Minibinder design against a DUF721 domain-containing protein from Ilumatobacteraceae

Target sequence: MTSQDRDPVSISESVNSVVNALFGPGGASVGGVFGQWEEVVGDQVAAHVRPIRLDGTHLVVEVDDPAWATQVEFLSSTIISRVSEVVGATIDRIEITVGRPT

Starting binder: GPEERRRLRRMIREVEGELKEMLEEIARFLKLYTPEEKHEFVRELFEIYNMIRRAESLEEAREARRRLREFHGRNRERVREKRAAAAQ

Computed backbone of the complex, before any changes:
Amino acid sequence: MTSQDRDPVSISESVNSVVNALFGPGGASVGGVFGQWEEVVGDQVAAHVRPIRLDGTHLVVEVDDPAWATQVEFLSSTIISRVSEVVGATIDRIEITVGRPT
Amino acid sequence: GPEERRRLRRMIREVEGELKEMLEEIARFLKLYTPEEKHEFVRELFEIYNMIRRAESLEEAREARRRLREFHGRNRERVREKRAAAAQ
């Protein structure tokens, strides 16, 4: 038995390693928000609203039209609660941007 | 059927391998990315990763591979640009 034999690194380990390298202490929160977004907001909302940045506790999302900006404002406290429940991350502000035309 | 399922599993493993190789190639250069570029990278990474995990047909697996190759190509070019700027 050699001390240099090594099991293959799983794809999930490779993804997590990169996220942690990019964001350091905040990596788990970033990975959770981006990786579990559909669970946080549900499929209907996720089709129109996507996370684009998480700076500490400041989440920035992009919506695909202005009507969805209004819906996200209405849902803000629910989204914050869901991020805490699903991801274990703390969000204290959601910033909304209107993005790409479809 | 069972034969189609075996072909799907094989393709999924191939696409996973391609993603792993891309990450190994690009990871050491990600420190050159801006915060916005890092977030863009991670968002697309998870989109593709989820496409791979959820693929239930050869068509879906091929789409994941296509998206992965586009993602890889864009990031190779971005790395090239970042390295050229750092050499200035």

All structures and effects described here were computed, and none was confirmed by experiment.

The first mutant changed Tyr49 to Ser in the binder's second helix, and its predicted binding was on par with that of the starting design, which remained the current lead. The tyrosine had rested against the target's Ile11, Ser12 and Val15, whereas serine only grazed Ile11 and Val15. A large ring was apparently dispensable here.

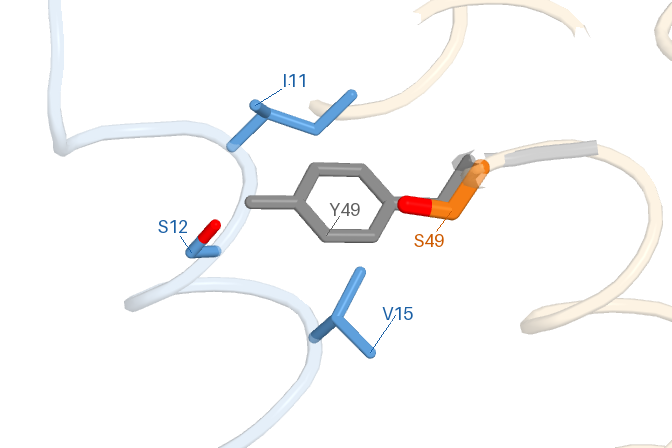
Tyr49 to Ser beside target Ile11, Ser12 and Val15, with the old side chain gray, the new one orange and target residues blue, as in all the close-ups. In every panel, a dashed line is a polar contact in that particular model; only those that persist from model to model count as bonds in the text.

When His39 to Glu and Val42 to Lys were introduced together, the modelled complex was far weaker. His39 had touched the target's Phe23 and Arg53 and hydrogen-bonded to its Leu54 backbone, while Val42 had sat against target Phe23 and Phe34. The mutant could not be placed reliably. Charges probably suited this aromatic patch poorly, though the pair did not separate their effects.

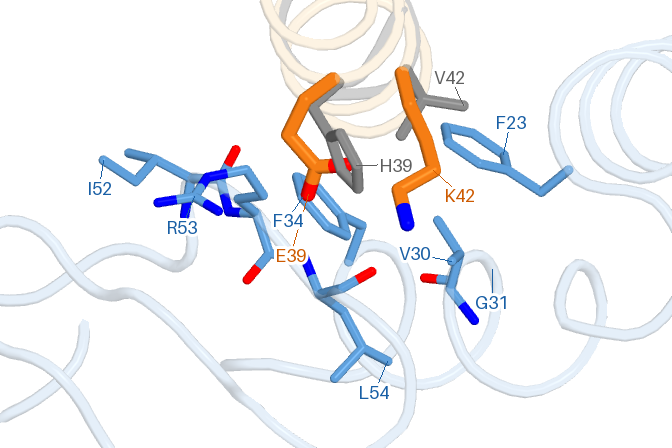
His39 to Glu and Val42 to Lys, laid onto the earlier design's pose near target Phe23, Phe34, Arg53 and Leu54.

Leu23 to Ile, in the binder's first helix, left predicted binding essentially where it was, and leucine stayed. Leucine had lain against the target's Ser14, Val15 and Val18, and isoleucine retained Ser14 and Val15. A hydrophobic side chain of the same size seemed an adequate stand-in.

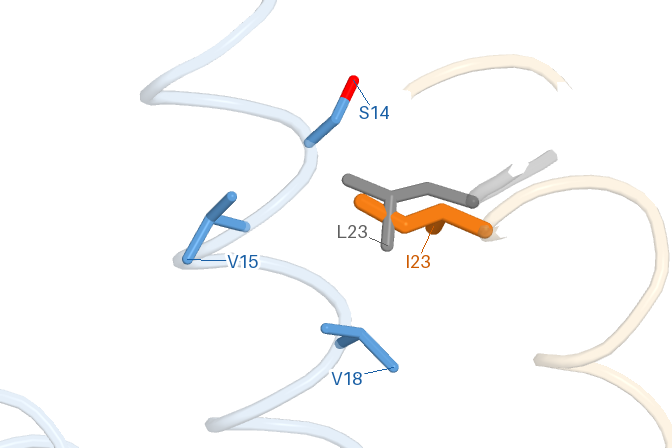
Leu23 to Ile beside target Ser14, Val15 and Val18.

The Leu23 to Lys mutant was assessed next, and its predicted binding was far weaker than that of the current lead. Lysine reached the target's Ser14 and Val18 but lost Val15, and new contacts elsewhere, including binder Phe41 and Leu45 with target Val18, did not compensate. Since isoleucine had also given up a valine contact without harm, the likelier problem was a charge placed against a nonpolar helix face.

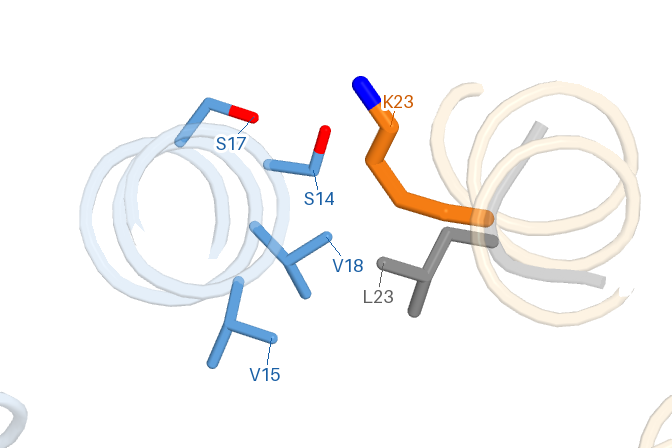
Leu23 to Lys beside target Ser14, Val15, Ser17 and Val18.

With His39 to Asn and Asn50 to Tyr introduced, the computed complex was much weaker. Asn39 only brushed the target's Phe23 and Arg53 and lacked histidine's backbone hydrogen bond. Tyr50, replacing a residue that had hardly reached target Gly35, met Trp37 and Pro51 and hydrogen-bonded to the backbone at Phe34 and Trp37. Meanwhile, binder Phe46 lost target Gly31, and binder Tyr49 lost target Val15. Either substitution could have been responsible.

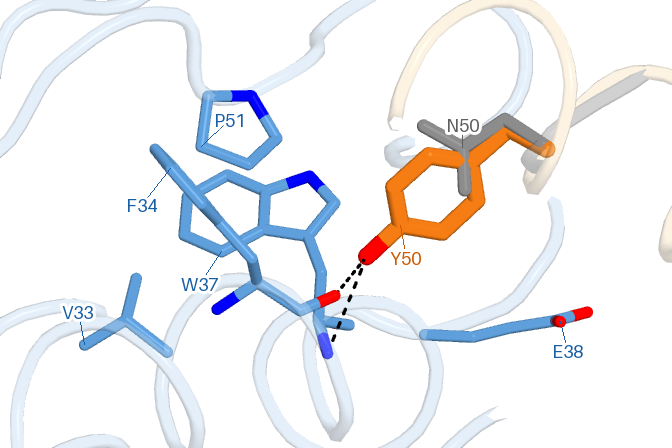
Asn50 to Tyr, with the old binder laid onto the new pose, near target Phe34, Trp37 and Pro51.

Arg54 to Phe, in the binder's second helix, moved predicted binding in neither direction and was not kept. Arginine had formed a salt bridge with the target's Glu38, and phenylalanine found no lasting contact. The bridge apparently contributed little, as is common for ion pairs exposed to water.

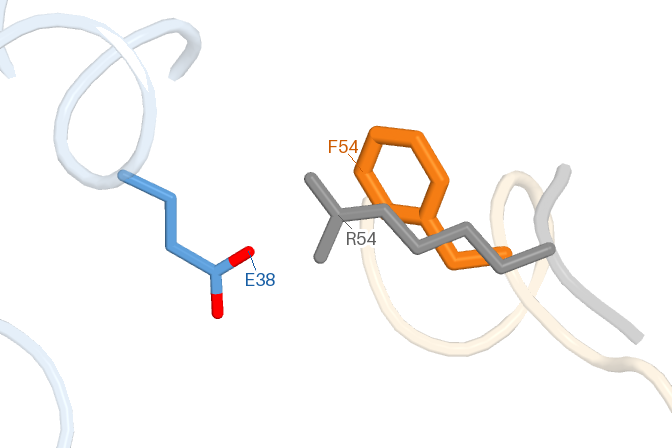
Arg54 to Phe near target Glu38.

The mutant combining Leu45 to Phe with Phe46 to Ile had far weaker predicted binding than the current lead. Leu45 had touched the target's Val15, and Phe46 had nestled among its Val15, Val19, Gly31, Phe34 and Gly35. No dependable binding position emerged for the mutant. Both new residues were hydrophobic, which suggested that shape mattered, whether through added bulk at position 45, the missing ring at position 46, or both.

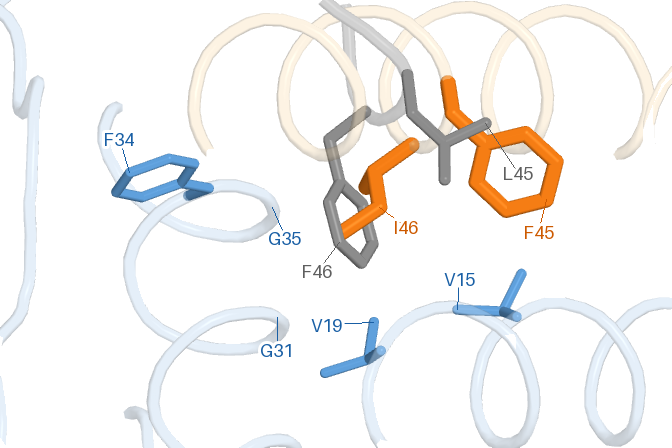
Leu45 to Phe and Phe46 to Ile near target Val15, Val19, Gly31, Phe34 and Gly35.

When Leu30 to Val and Lys31 to Pro were introduced in the binder's first helix, the predicted complex was tighter, and this mutant became the current lead. Leucine had touched the target's Leu22, and valine met both Ala21 and Leu22. Neither lysine nor proline held a consistent contact at position 31. Elsewhere, binder Lys38 gained a hydrogen bond to the target's Leu22 backbone and binder Phe41 settled against target Val18 and Leu22, while binder Glu16 left target Ile11. The binder may have seated more closely around Leu22, but neither substitution could be credited alone.

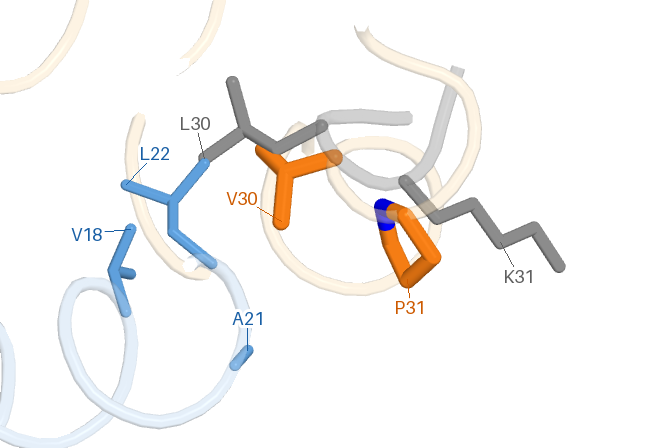
Leu30 to Val and Lys31 to Pro near target Val18, Ala21 and Leu22.

Phe46 to His pushed predicted binding sharply downward. Histidine kept the target's Val15, Phe34 and Gly35 but no longer reached Val19 or Gly31, and binder Val42 lost touch with target Val30. Glycines leave room on a helix surface for a flat ring, and the smaller, more polar imidazole probably filled this nonpolar hollow poorly.

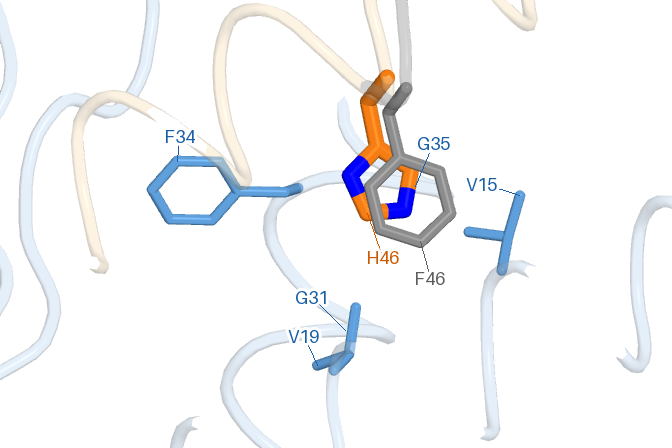
Phe46 to His among target Val15, Val19, Gly31, Phe34 and Gly35.

For the Val42 to Tyr mutant, computed binding was far below that of the current lead. Valine had fitted against the target's Phe23, Val30 and Phe34, and with tyrosine the complex had no trustworthy arrangement. The space probably accommodated a compact nonpolar side chain but not a long ring ending in a hydroxyl.

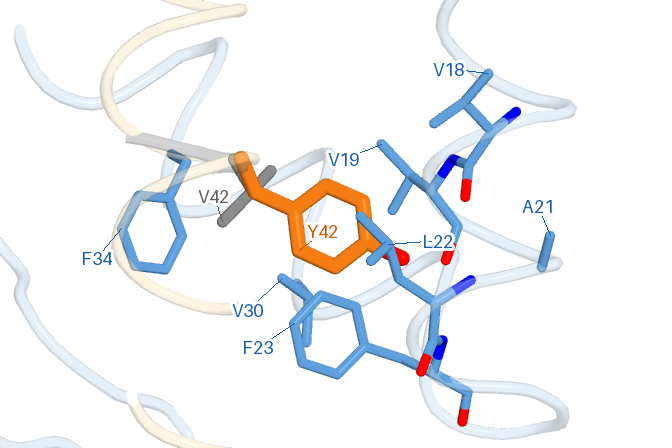
Val42 to Tyr, laid onto the earlier design's pose near target Phe23, Val30 and Phe34.

When His39 to Glu was introduced on its own, the modelled complex was weaker. Glutamate formed a salt bridge with the target's Arg53 but gave up histidine's contacts with Phe23 and Phe34 and its hydrogen bond to the Leu54 backbone. Binder Val42 and Arg43 also lost contacts. Covering the aromatic patch appeared to be worth more than pairing charges. The drop was smaller than for the earlier pair, hinting that Val42 to Lys had done harm too, although the current lead had since changed.

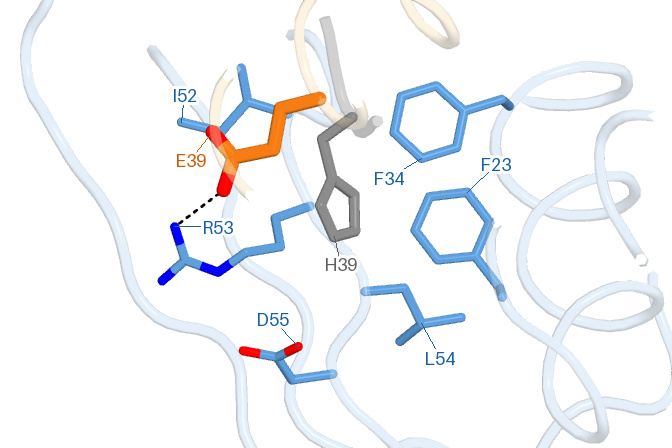
His39 to Glu near target Phe23, Phe34, Arg53 and Leu54.

Arg43 to His, in the binder's second helix, lowered predicted binding. Both residues lay against the target's Phe34 and Ile52, but histidine exchanged arginine's hydrogen bond to the Ile52 backbone for contact and a hydrogen bond with target Arg50. Binder Glu16 also came close to the like-charged target Asp7. The lost backbone bond may have mattered, though the contacts gave no clear explanation.

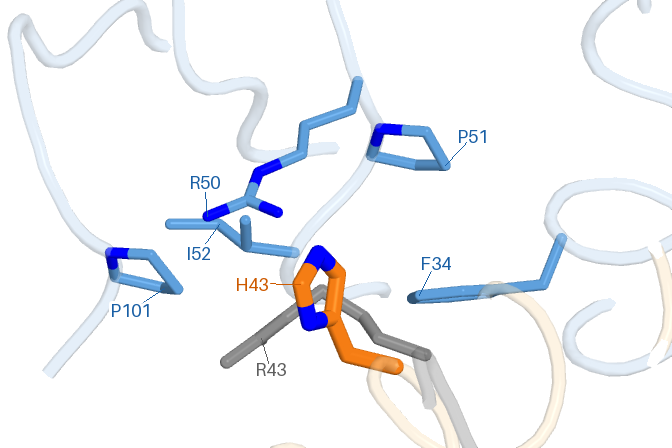
Arg43 to His beside target Phe34, Arg50 and Ile52.

The His39 to Trp mutant had stronger predicted binding than the current lead and replaced it. Tryptophan retained the target's Phe23, Phe34 and Arg53, extended to its Val30, and rested against Leu54 without histidine's backbone hydrogen bond. The broader ring presumably buried more nonpolar surface. Together with the glutamate result, this suggested that aromatic coverage counted for more here than the hydrogen bond.

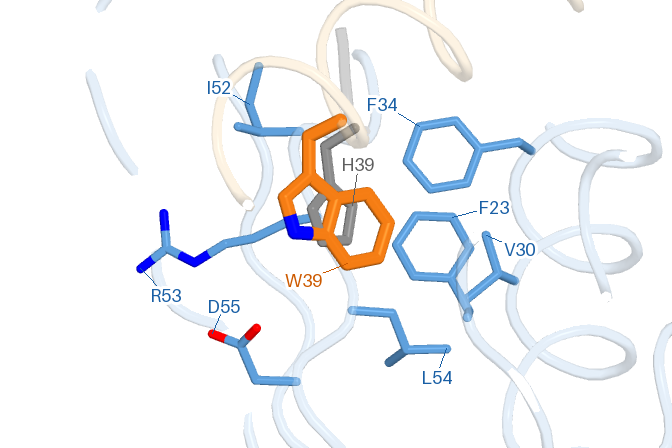
His39 to Trp among target Phe23, Val30, Phe34, Arg53 and Leu54.

Once Trp39 to Arg and Phe46 to Gln were introduced, the predicted complex was far weaker, and its geometry was uncertain. The pair removed the rings that had contacted the target's Phe34, one also covering Phe23 and the other Val15 and Val19. Polar replacements were probably ill suited to those surfaces, but their shares of the loss could not be separated.

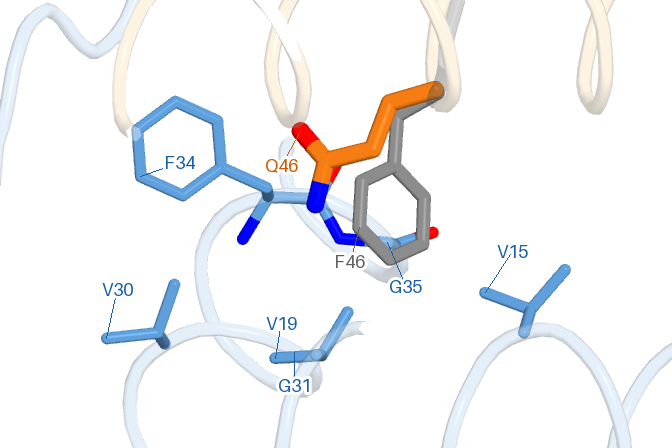
Phe46 to Gln, laid onto the earlier design's pose near target Val15, Val19, Gly31, Phe34 and Gly35.

Phe46 to Arg by itself drove predicted binding far downward, with no reliable placement on the target. Arginine has a flat end group, but it is charged and strongly hydrated. The target valines, glycines and Phe34 that had surrounded the phenylalanine offered no countercharge, which probably made burial costly.

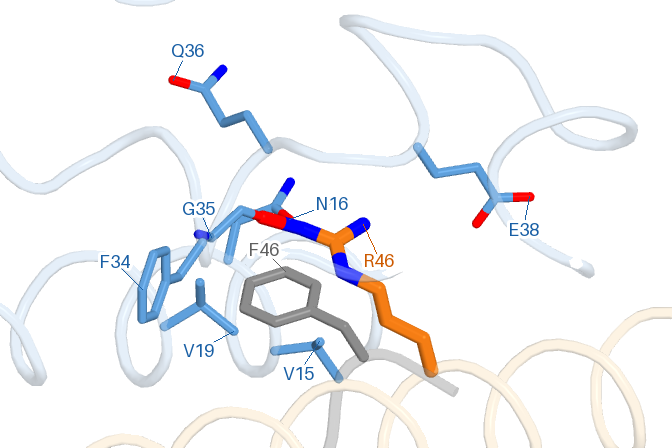
Phe46 to Arg near target Val15, Val19, Phe34, Gly35 and Glu38.

The Phe46 to Asp mutant was assessed as well, and its computed binding was much weaker than that of the current lead. Its position on the target was unresolved. Short, charged aspartate was unlikely to replace the ring's contacts with target Val15, Val19 and Phe34. With histidine and both signs of charge disfavored, the site appeared to require a large nonpolar ring.

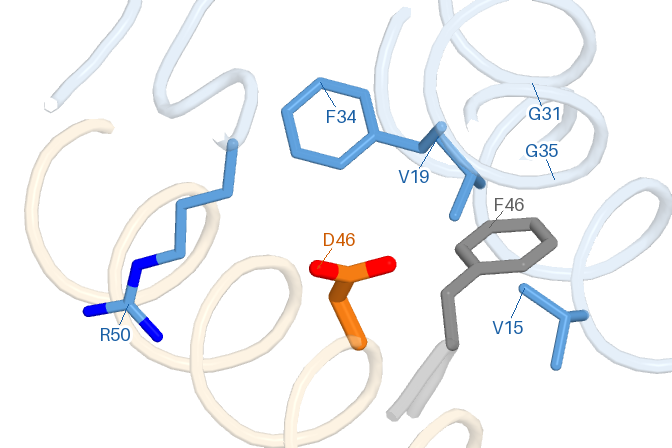
Phe46 to Asp near target Val15, Val19, Gly31, Phe34 and Gly35.

When Lys20 to Phe was introduced in the binder's first helix, the modelled complex was about as tight as before, and lysine was retained. Lysine had leaned on Val9 in a target loop. Phenylalanine kept that contact and added Ser14, while binder Arg54 came to rest against target Glu38. The extra contact brought no evident benefit, perhaps because this edge of the interface stayed exposed.

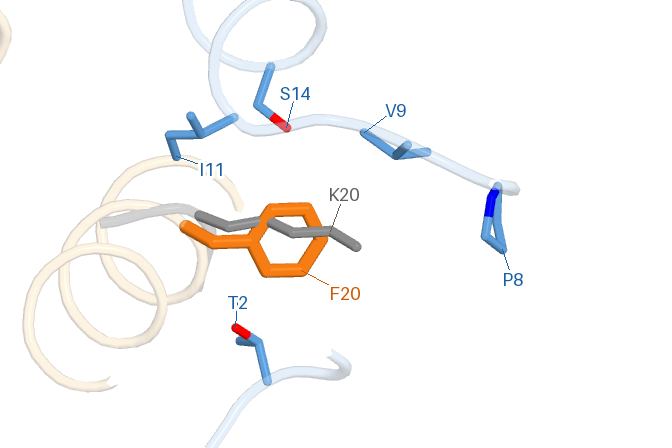
Lys20 to Phe near target Val9, Ile11 and Ser14.

Ala27 to Leu, also in the first helix, pushed predicted binding upward, and the mutant became the current lead. Alanine had scarcely reached the target's Val18 and Ala21, whereas leucine sat firmly against Ser17 and Val18. The longer hydrophobic side chain probably filled a gap between the helices, extending the nonpolar strip formed by binder Leu23 and Val30.

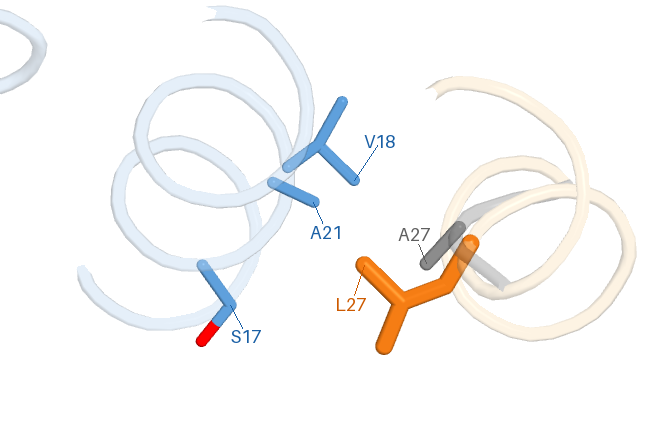
Ala27 to Leu beside target Ser17, Val18 and Ala21.

Predicted binding of the Arg54 to Lys mutant was level with that of the current lead, so arginine stayed. Lysine preserved the salt bridge with the target's Glu38. Because phenylalanine had lost that bridge with a similar outcome, the position seemed to have little influence.

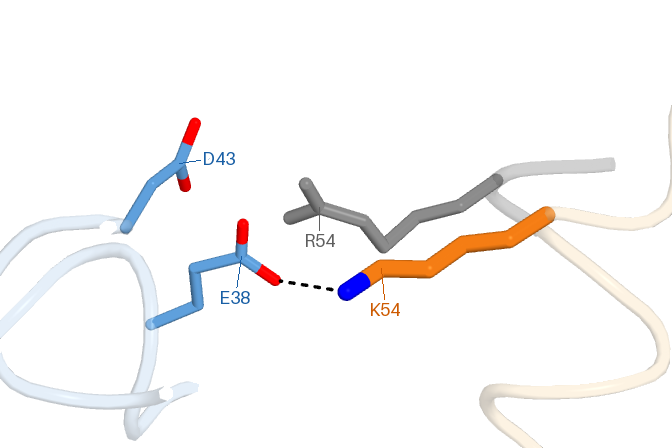
Arg54 to Lys near target Glu38 and Asp43.

The best design overall carried Ala27 to Leu, Leu30 to Val, Lys31 to Pro and His39 to Trp. Its predicted binding was far stronger than that of the starting design, and its interface was modelled with confidence.

Final binder: GPEERRRLRRMIREVEGELKEMLEEILRFVPLYTPEEKWEFVRELFEIYNMIRRAESLEEAREARRRLREFHGRNRERVREKRAAAAQ

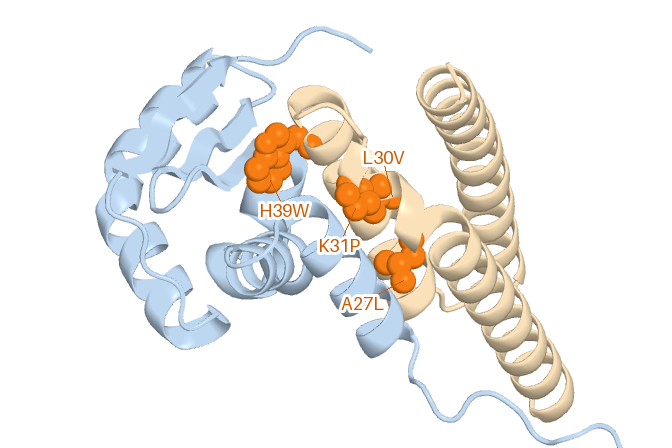
The whole final complex, with the target pale blue, the binder pale orange and the side chains that differ from the start as orange spheres.

The predictions favored a binder that covered the target's nonpolar surface with closely fitted side chains. On the binder's second helix, that meant phenylalanine at position 46 for the hollow between target Val15, Val19, Gly31, Phe34 and Gly35, a compact valine at 42, and a broad tryptophan at 39 over target Phe23 and Phe34. Arginine, which hydrogen-bonded to the target's Ile52 backbone, was preferred to histidine at 43. On the first helix, they favored leucine or isoleucine at 23 and leucine at 27 along the target's Ser14 to Val18 stretch, with Val30 and Pro31, supported only as a pair, near target Ala21 and Leu22.

Binder positions 20, 49 and 54 tolerated the substitutions tried, with no predicted gain. The changes to avoid were a charge at 23, a polar or charged residue at 46, a bulky ring at 42, and trading the aromatic contact at 39 for a salt bridge.